The starting design is a nanobody modelled against a DUF2283 domain-containing protein from a Chloroflexota bacterium, possibly a single domain of it. All structures here are computed, and every effect on binding is a prediction drawn from them, never a measurement.

Target sequence: MMLIEYDPEADALYIRLTKDESGHGEVSHTRELDEQRRVDIGEADEVIGVEILWASQGFTLAGLPQRREIGEALNSLGTFASVS

Starting nanobody: QVQLVESGGGSVQAGGSLRLSCAASGYTYSDYAIGWFRQAPGKEREGVAALSLGTGKAYYADSVKGRFTVSLDNAKNTVYLQMNSLKPEDTALYYCAAFLLDITPKRIILAILYWGQGTQVTVSA

Folding the sequences together gives this model.
């Protein structure tokens, strides 16, 4: 399951990709893809989540896992929440 | 686990009406929204309309406002999409989905949890 959280004051988007229902996606480390995008990586080298800064200024999904699913979820957020 | 089954698709001429049904089985509670998405050939799936089960608030894409209406029949655990004034551009495979949608001034959350199988809607000129 994919969860998207947007903070309008910070203009920061977080996309959780883990399906762990325990609520403990333990982040082993964080890797910067660029100045705008960071990925949280778990102990099994899985991508747990993606943080995108300045999200309203535009961003790319290049290099992210599950890009199609992320794009669909972002489109839905824009449609129902009127955030873009 | 939640299972969603769409029905009511079909062919209609432009200007006509159809009503889609989304029957939910399993537990769908006040934290959920039930919504409709559509995918036209060669395009990405897009949100169309949604109904929050907790608040009763309805949400619509701009392209369907005033023409489409979502409603709930609690006794049948079924969400309806009434589609009026249909246009050829509404032709698509329509999916029902269950998702979390929480909108506050400080935080907007969306999580799509379950998808239906889809029902075809075809609108001819």
């Amino acid at each position: 399951m994919m969860l998207i959280e947007y903070d309008p004051e910070a203009d920061a988007l977080y996309i959780r990709l883990t399906k762990d229902e325990s609520g403990h996606g333990e982040v082993s480390h964080t890797r910067e893809l660029d100045e705008q995008r960071r990925v949280d990586i778990g102990e099994a080298d899985e991508v747990i989540g993606v943080e995108i800064l300045w999200a309203s200024q535009g961003f790319t999904l290049a290099g992210l896992p599950q890009r199609r699913e992320i794009g669909e979820a972002l489109n839905s957020l824009g449609t129902f929440a009127s955030v873009s | 686990q939640v299972q969603l089954v769409e029905s009511g698709g079909g062919s209609v001429q432009a200007g006509g009406s159809l009503r889609l049904s989304c029957a939910a089985s399993g537990y769908t509670y006040s934290d959920y929204a039930i919504g409709w998405f559509r995918q036209a050939p060669g395009k990405e799936r897009e949100g169309v309309a949604a109904l929050s089960l907790g608040t009763g608030k309805a949400y619509y894409a701009d392209s369907v406002k005033g023409r489409f209406t979502v409603s709930l029949d609690n006794a049948k655990n079924t969400v309806y999409l009434q589609m009026n004034s249909l246009k050829p551009e509404d032709t698509a495979l329509y999916y029902c989905a269950a998702f979390l949608l929480d909108i506050t001034p400080k935080r907007i959350i969306l999580a799509i949890l379950y998808w239906g199988q889809g029902t075809q809607v075809t609108v001819s000129a």

Numbering runs sequentially along each chain, without an antibody scheme. The binder's CDR3 lies along the target's N-terminal strand, where binder Ile108 and Leu110 make backbone hydrogen bonds with target Tyr6 and Ile4. Their side chains rest on a target helix, around Leu77. That helix also presents Phe80 to the binder's Phe37, Ala50, Tyr59, Phe99 and Leu101. Two salt bridges join binder Arg45 to target Glu72 and binder Arg107 to target Glu5.

Each candidate edits the nanobody and is compared with the parent sequence, the best design up to that point.

What does Ser52Asn/Leu100Ala/Leu110Tyr do to the starting design?

Prediction: Binding is much weaker, and the complex cannot be modelled reliably. Binder Ser52 in CDR2 and Leu100 in CDR3 have no lasting target contacts, while Leu110 lies against target Ser76 and Leu77. That makes position 110 a natural suspect, but three simultaneous edits leave the cause open.

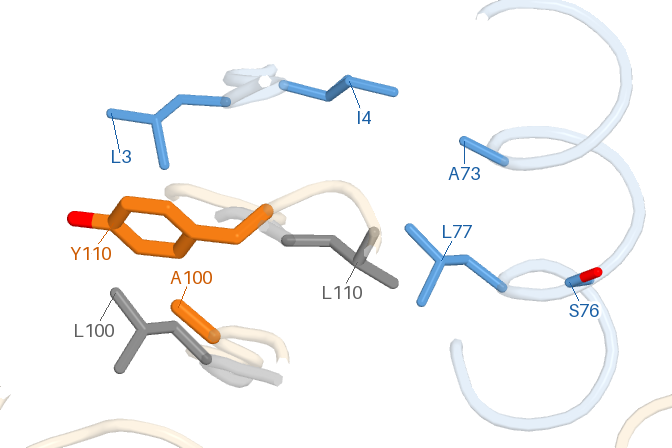
Leu110Tyr and Leu100Ala near target Leu3, Ile4, Ser76 and Leu77, with old side chains gray, new ones orange and target residues blue. Dashes in these pictures mark polar contacts in a single prediction; a bond that most other predictions lack is treated as absent in the text.

How does Phe99Leu fare by itself?

Prediction: The candidate is expected to bind more tightly and becomes the parent sequence. Binder Phe99 presses against target Phe80, whereas leucine only grazes it, and binder Leu110 gains a contact with target Ala73. A smaller hydrophobic side chain may let the helix settle more comfortably against CDR3.

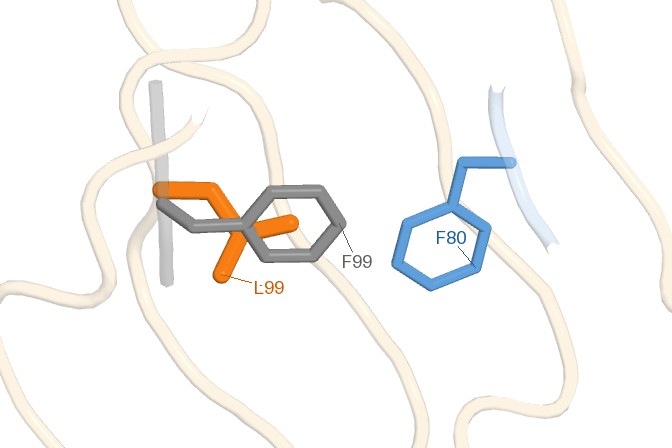
Phe99Leu beside target Phe80.

What follows from Ile103Pro/Lys106Ser/Ile109Thr?

Prediction: Binding is far weaker, with no dependable placement of the nanobody. In the parent sequence, Ile103 covers target Phe80 and Ala81, Lys106 skims target Tyr6 to Pro8, and Ile109 leans on target Glu5. Proline restricts the backbone and might distort CDR3, although its effect is not isolated.

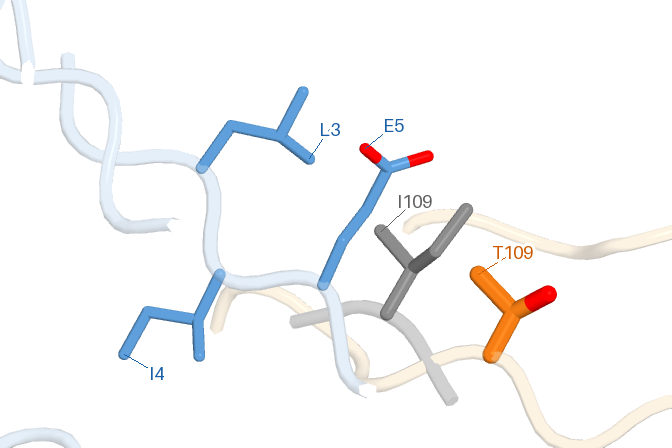
Ile109Thr with target Leu3, Ile4 and Glu5.

How does Arg107Ile/Ile108Val/Ile112Leu compare?

Prediction: It should bind much more weakly, and its position on the target is uncertain. Isoleucine cannot reproduce the salt bridge from binder Arg107 to target Glu5, and valine shortens the side chain touching target Tyr6 and Leu77. Binder Ile112 only brushes target Met2. Any of the three edits could contribute.

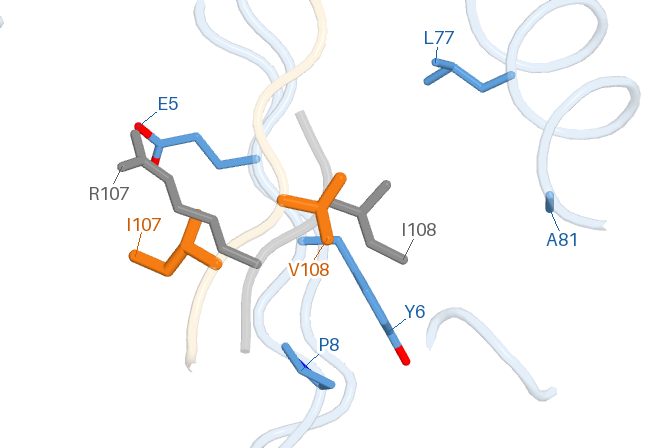
Ile108Val and Arg107Ile near target Glu5, Tyr6 and Leu77.

What happens with Ile103Val/Pro105His/Leu113Tyr?

Prediction: Binding falls sharply, and no trustworthy complex emerges. The edits trim the binder's contact with target Phe80 and Ala81, remove a rigid proline near target Pro8, and put a large ring where leucine meets target Met1. Both packing and loop shape may suffer.

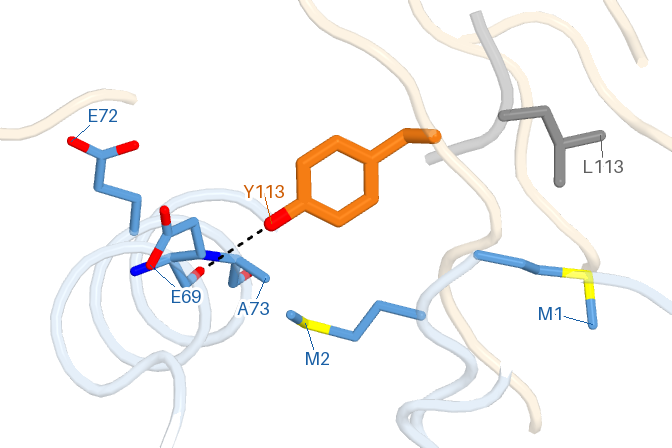
Leu113Tyr near target Met1, Met2, Glu72 and Ala73.

What is the effect of Tyr59Gly/Ile103Thr/Ile108Tyr?

Prediction: Binding is much weaker. Glycine strips away the CDR2 ring that touches target Phe80, and binder Thr103 meets target Ala81 and Ser84 but no longer Phe80. Binder Leu101 also loses Phe80, though Leu99 gains it. Binder Tyr108 keeps the backbone bond and packing of isoleucine and adds target Ala81, so the thinner cover around Phe80 seems the likelier problem.

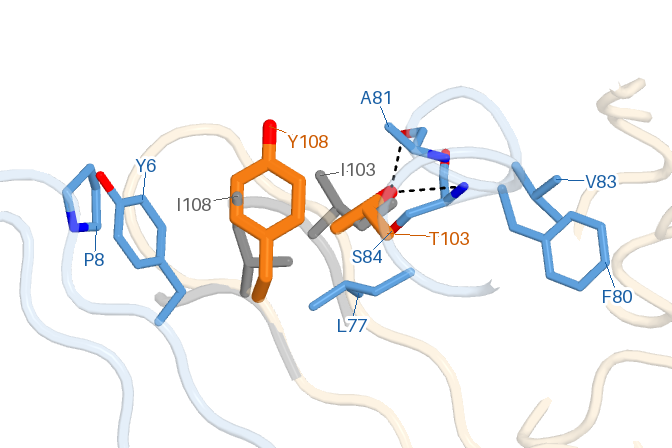
Ile108Tyr and Ile103Thr with target Tyr6, Leu77, Phe80, Ala81 and Ser84.

Where does Tyr59Arg/Ile103Tyr/Ile112Leu lead?

Prediction: Binding is far weaker, and the modelled arrangement is unreliable. Two binder neighbours of target Phe80 change together, one gaining a charge and the other bulk, which may suit this hydrophobic patch poorly. The share due to position 112 is unknown.

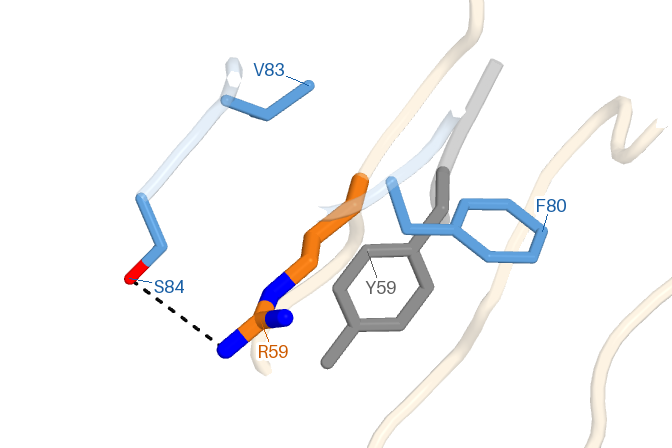
Tyr59Arg beside target Phe80, Val83 and Ser84.

What comes of Tyr29Ser/Ile103Val/Leu110Tyr?

Prediction: This candidate is expected to bind much more weakly and finds no convincing position on the target. Binder Tyr29 in CDR1 has no regular target contact, but Ile103 and Leu110 both touch the helix. Shrinking one while enlarging the other may upset the fit, though neither can be blamed individually.

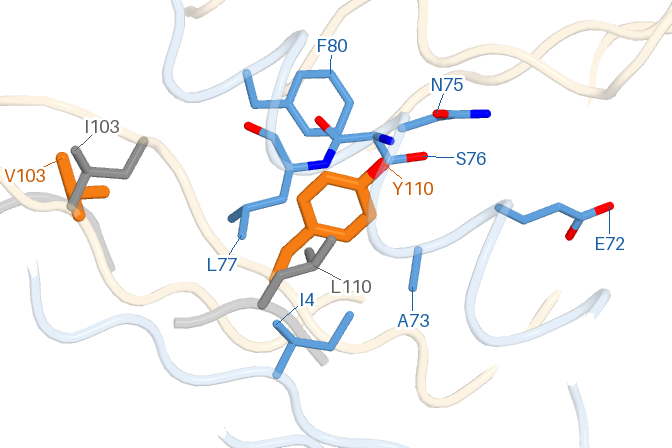
Leu110Tyr and Ile103Val, overlaid on the parent's pose, near target Ile4, Ser76, Leu77 and Phe80.

How does the nanobody respond to Tyr59Met/Pro105Ile/Ile109Leu?

Prediction: Binding weakens greatly, leaving the interface in doubt. All three replacements are hydrophobic, yet they remove the ring beside target Phe80, the proline near target Pro8, and a strand-favouring branched side chain beside target Glu5. Hydrophobicity alone appears insufficient.

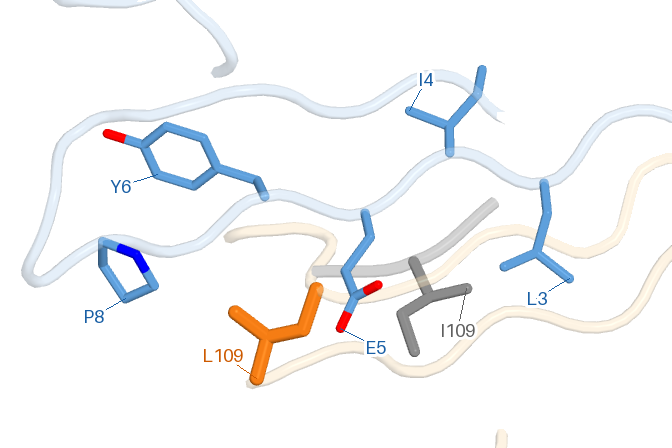
Ile109Leu along target Leu3, Ile4, Glu5 and Tyr6.

What does Ile109Thr do alone?

Prediction: Binding is about the same, and the parent sequence is kept. Threonine still rests against target Glu5, although binder Arg107 loses its packing there. Like isoleucine, threonine branches close to the backbone and suits a strand, which may explain the tolerance. The earlier loss with Ile103Pro/Lys106Ser/Ile109Thr therefore probably involves the other edits.

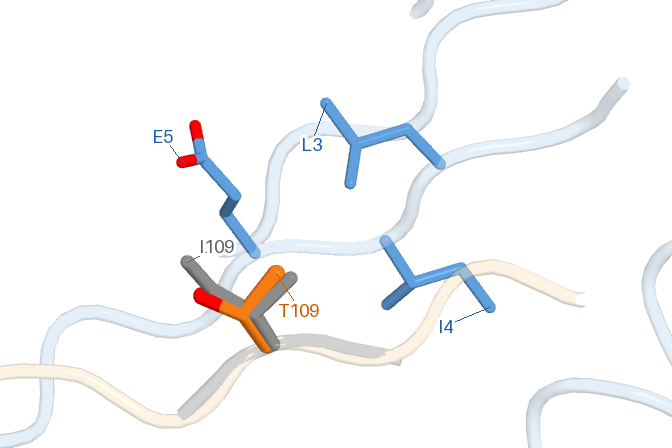
Ile109Thr beside target Leu3, Ile4 and Glu5.

What results from Ile103Tyr/Pro105Met/Ile108Val?

Prediction: Binding is much weaker, and the partners cannot be positioned with confidence. A ring replaces the isoleucine against target Phe80 and Ala81, the proline near target Pro8 disappears, and less side chain reaches toward target Tyr6 and Leu77. This stretch of CDR3 may depend on a precise shape.

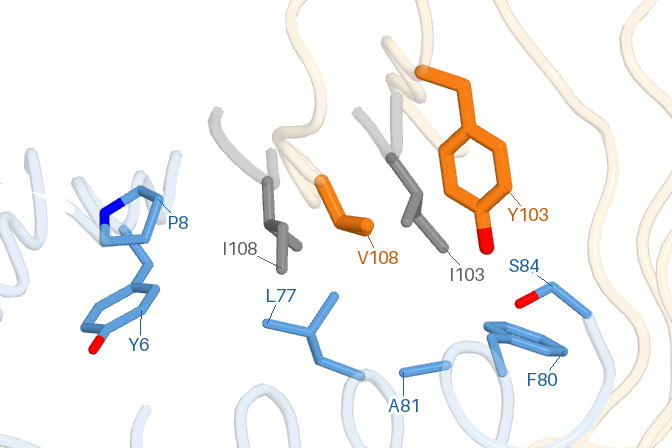
Ile108Val and Ile103Tyr near target Tyr6, Leu77, Phe80 and Ala81.

What about the single edit Leu101Lys?

Prediction: It should bind far more weakly, and no credible complex is obtained. Binder Leu101 in CDR3 sits against target Phe80, and here the loss belongs to one edit. Lysine probably brings a charge into a hydrophobic cluster, where giving up water is costly.

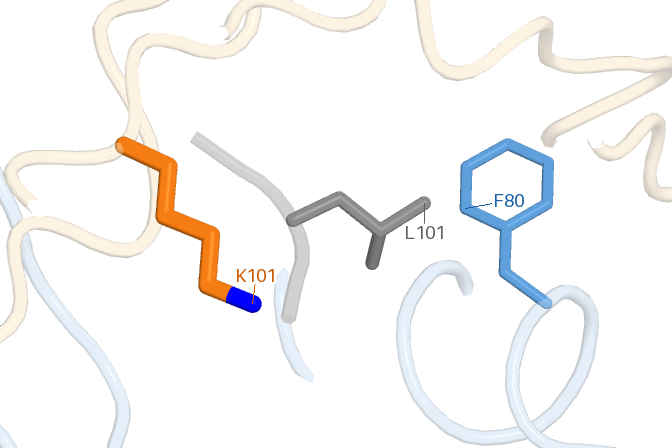
Leu101Lys, overlaid on the parent's pose, beside target Phe80.

How does Ile103Pro/Thr104Gly/Lys106Ser turn out?

Prediction: Binding drops steeply, with the nanobody's placement unresolved. The binder gives up the isoleucine on target Phe80 and Ala81 and the lysine near target Pro8. Thr104 has no persistent target contact, but adjacent proline and glycine residues could reshape the loop.

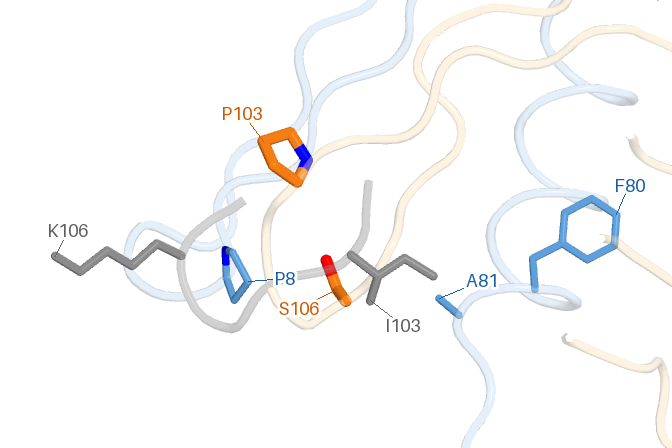
Ile103Pro and Lys106Ser, overlaid on the parent's pose, near target Pro8, Phe80 and Ala81.

What changes with Leu101Met/Ile108Val/Ala111Met?

Prediction: Binding is weaker. Binder Met101 still touches target Phe80, Val108 keeps its backbone bond and packing, and Met111 reaches target Met1 as well as Leu3. However, binder Arg107 loses its packing with target Glu5, and Leu110 loses target Ala73. The loss is milder than with lysine at 101, consistent with a preference for an uncharged side chain there.

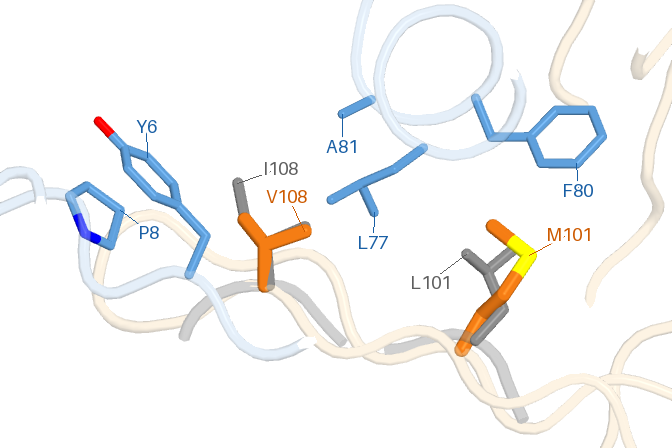
Ile108Val and Leu101Met with target Tyr6, Leu77 and Phe80.

How does Arg107Asn/Ile109Phe/Leu113Val perform?

Prediction: It is expected to bind much more weakly, in an uncertain orientation. All three positions face the target strand. Asparagine forfeits the salt bridge to target Glu5, phenylalanine adds bulk next to it, and valine has less reach toward target Met1. Their separate effects cannot be told apart.

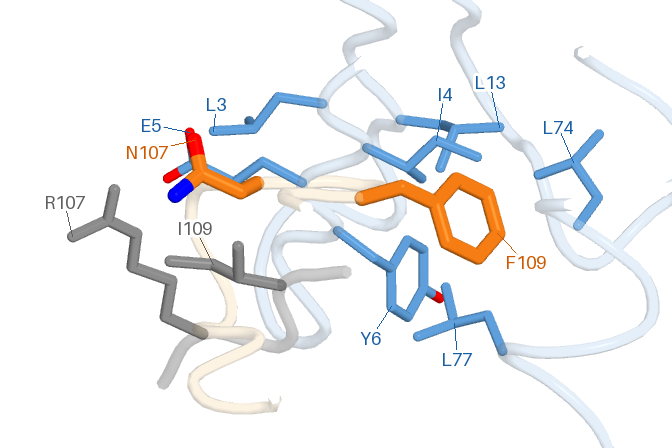
Ile109Phe and Arg107Asn, overlaid on the parent's pose, along target Leu3, Ile4, Glu5 and Tyr6.

What does Lys106Arg/Ile109Thr/Leu110Tyr bring?

Prediction: Binding is stronger, and this candidate becomes the parent sequence. Binder Tyr110 keeps the backbone bond to target Ile4, contacts Ile4, Ala73, Leu77 and Phe80, and adds a hydrogen bond to target Ser76. Binder Arg106 and Thr109 touch the strand only lightly, and Arg107 loses its packing with target Glu5.

A ring spanning strand and helix, with a hydroxyl for Ser76, plausibly explains the gain. Still, Leu110Tyr is never tested alone and also appears in two much weaker candidates, so its value seems to depend on the accompanying edits.

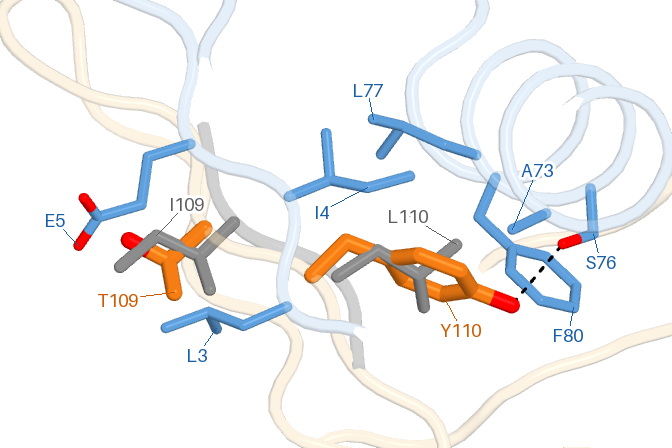
Leu110Tyr and Ile109Thr with target Ile4, Glu5, Ala73, Ser76, Leu77 and Phe80.

What happens under Tyr59Trp/Leu99Gly/Leu101Arg?

Prediction: Binding is far weaker, and the model offers no reliable interface. All three binder positions touch target Phe80 in the parent sequence. One grows, one loses its side chain and one becomes charged, probably disrupting the pocket. Arginine at 101 echoes the result with lysine, though it is not isolated here.

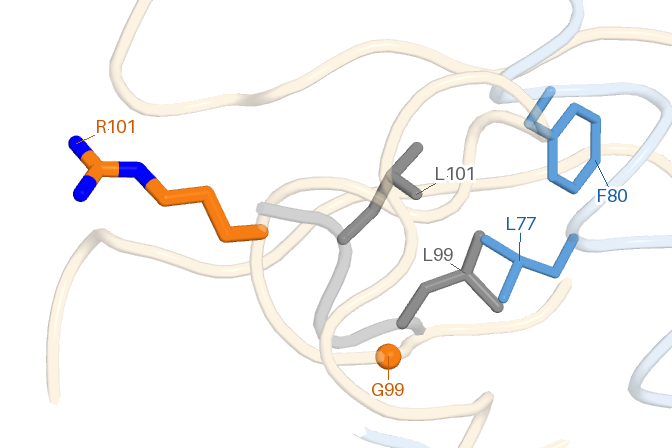
Leu101Arg and Leu99Gly, overlaid on the parent's pose, near target Leu77 and Phe80.

What is the outcome of Tyr29Ser/Thr55Ser/Leu100Lys?

Prediction: The nanobody should bind more tightly, and all three edits pass into the parent sequence. Binder positions 29 and 55 have no consistent target contact before or after, and Lys100 grazes target Leu3 just as leucine does. Elsewhere, binder Phe37 gains packing with target Ser76 and Arg45 with target Glu72, while Leu101 loses target Phe80. The edited residues' own contacts do not explain the gain.

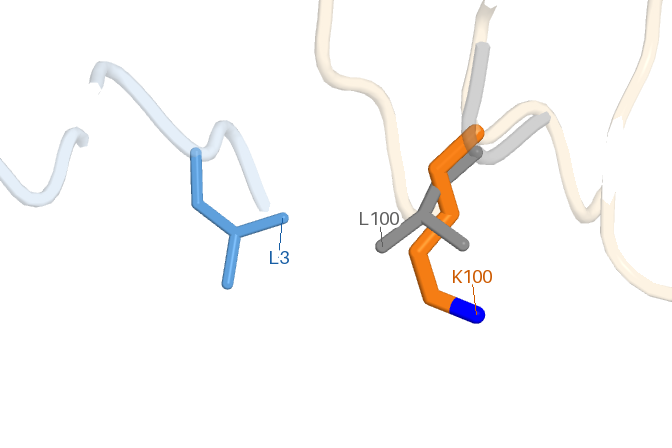
Leu100Lys beside target Leu3.

How does Asp31Thr/Tyr32Ser/Asp102Glu affect binding?

Prediction: Binding is essentially unchanged, so the parent sequence stays. These binder positions, two in CDR1 and one in CDR3, form no lasting target contacts with either set of side chains, which fits the neutral result.

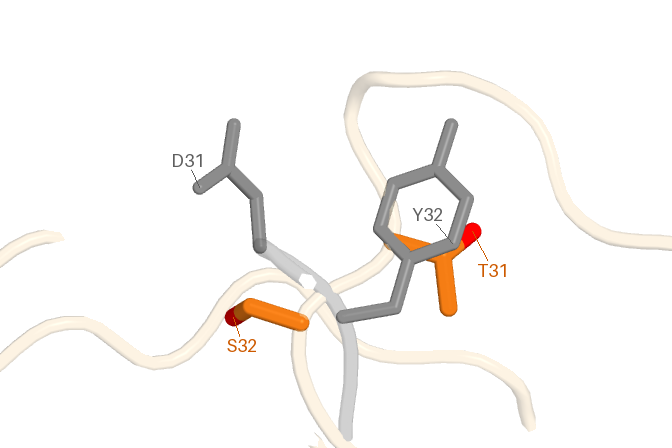
Asp31Thr and Tyr32Ser, with the old binder overlaid on the new pose and no target residue close enough to draw.

The best design overall carries Tyr29Ser/Thr55Ser/Phe99Leu/Leu100Lys/Lys106Arg/Ile109Thr/Leu110Tyr. It is predicted to bind much more tightly than the starting design, and its interface is modelled with confidence.

Final nanobody: QVQLVESGGGSVQAGGSLRLSCAASGYTSSDYAIGWFRQAPGKEREGVAALSLGSGKAYYADSVKGRFTVSLDNAKNTVYLQMNSLKPEDTALYYCAALKLDITPRRITYAILYWGQGTQVTVSA

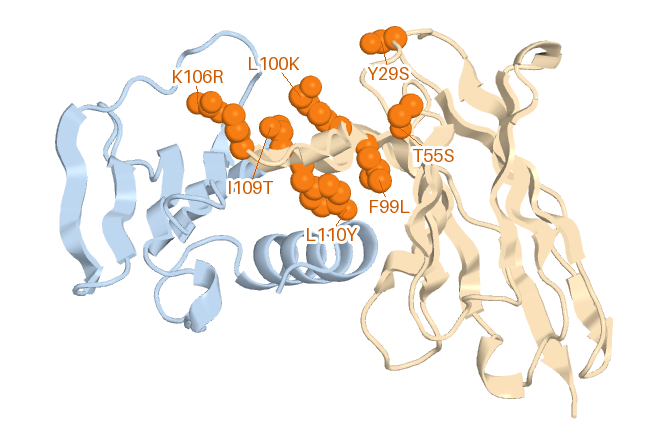
The whole final complex, with the target pale blue, the binder pale orange and side chains that differ from the start as orange spheres.

For this target, the predictions favor a CDR3 that pairs with the N-terminal strand while covering the helix. Binder positions 108 and 110 supply the backbone bonds to target Tyr6 and Ile4. The favored side chains are isoleucine at 108, against target Tyr6 and Leu77, and tyrosine at 110, hydrogen-bonded to target Ser76 in the company of binder Arg106 and Thr109. Position 109 accepts isoleucine or threonine. Binder Ala111 and Leu113 cover target Leu3 and Met1, while framework Arg45 and Trp115 meet target Glu72, the arginine through a salt bridge.

Around target Phe80, the predictions favor a well-fitted hydrophobic pocket made of binder Phe37, Ala50, Tyr59, Leu99 and Tyr110, with leucine preferred to phenylalanine at 99 and Ile103 on target Ala81. The clearest thing to avoid is a positive charge at binder position 101, even though lysine is accepted next door at 100. Every candidate that replaces binder Tyr59, Ile103, Pro105, Arg107, Ile108 or Leu113 is also predicted to bind more weakly, but those edits always come in groups, so the case for keeping each one is less certain.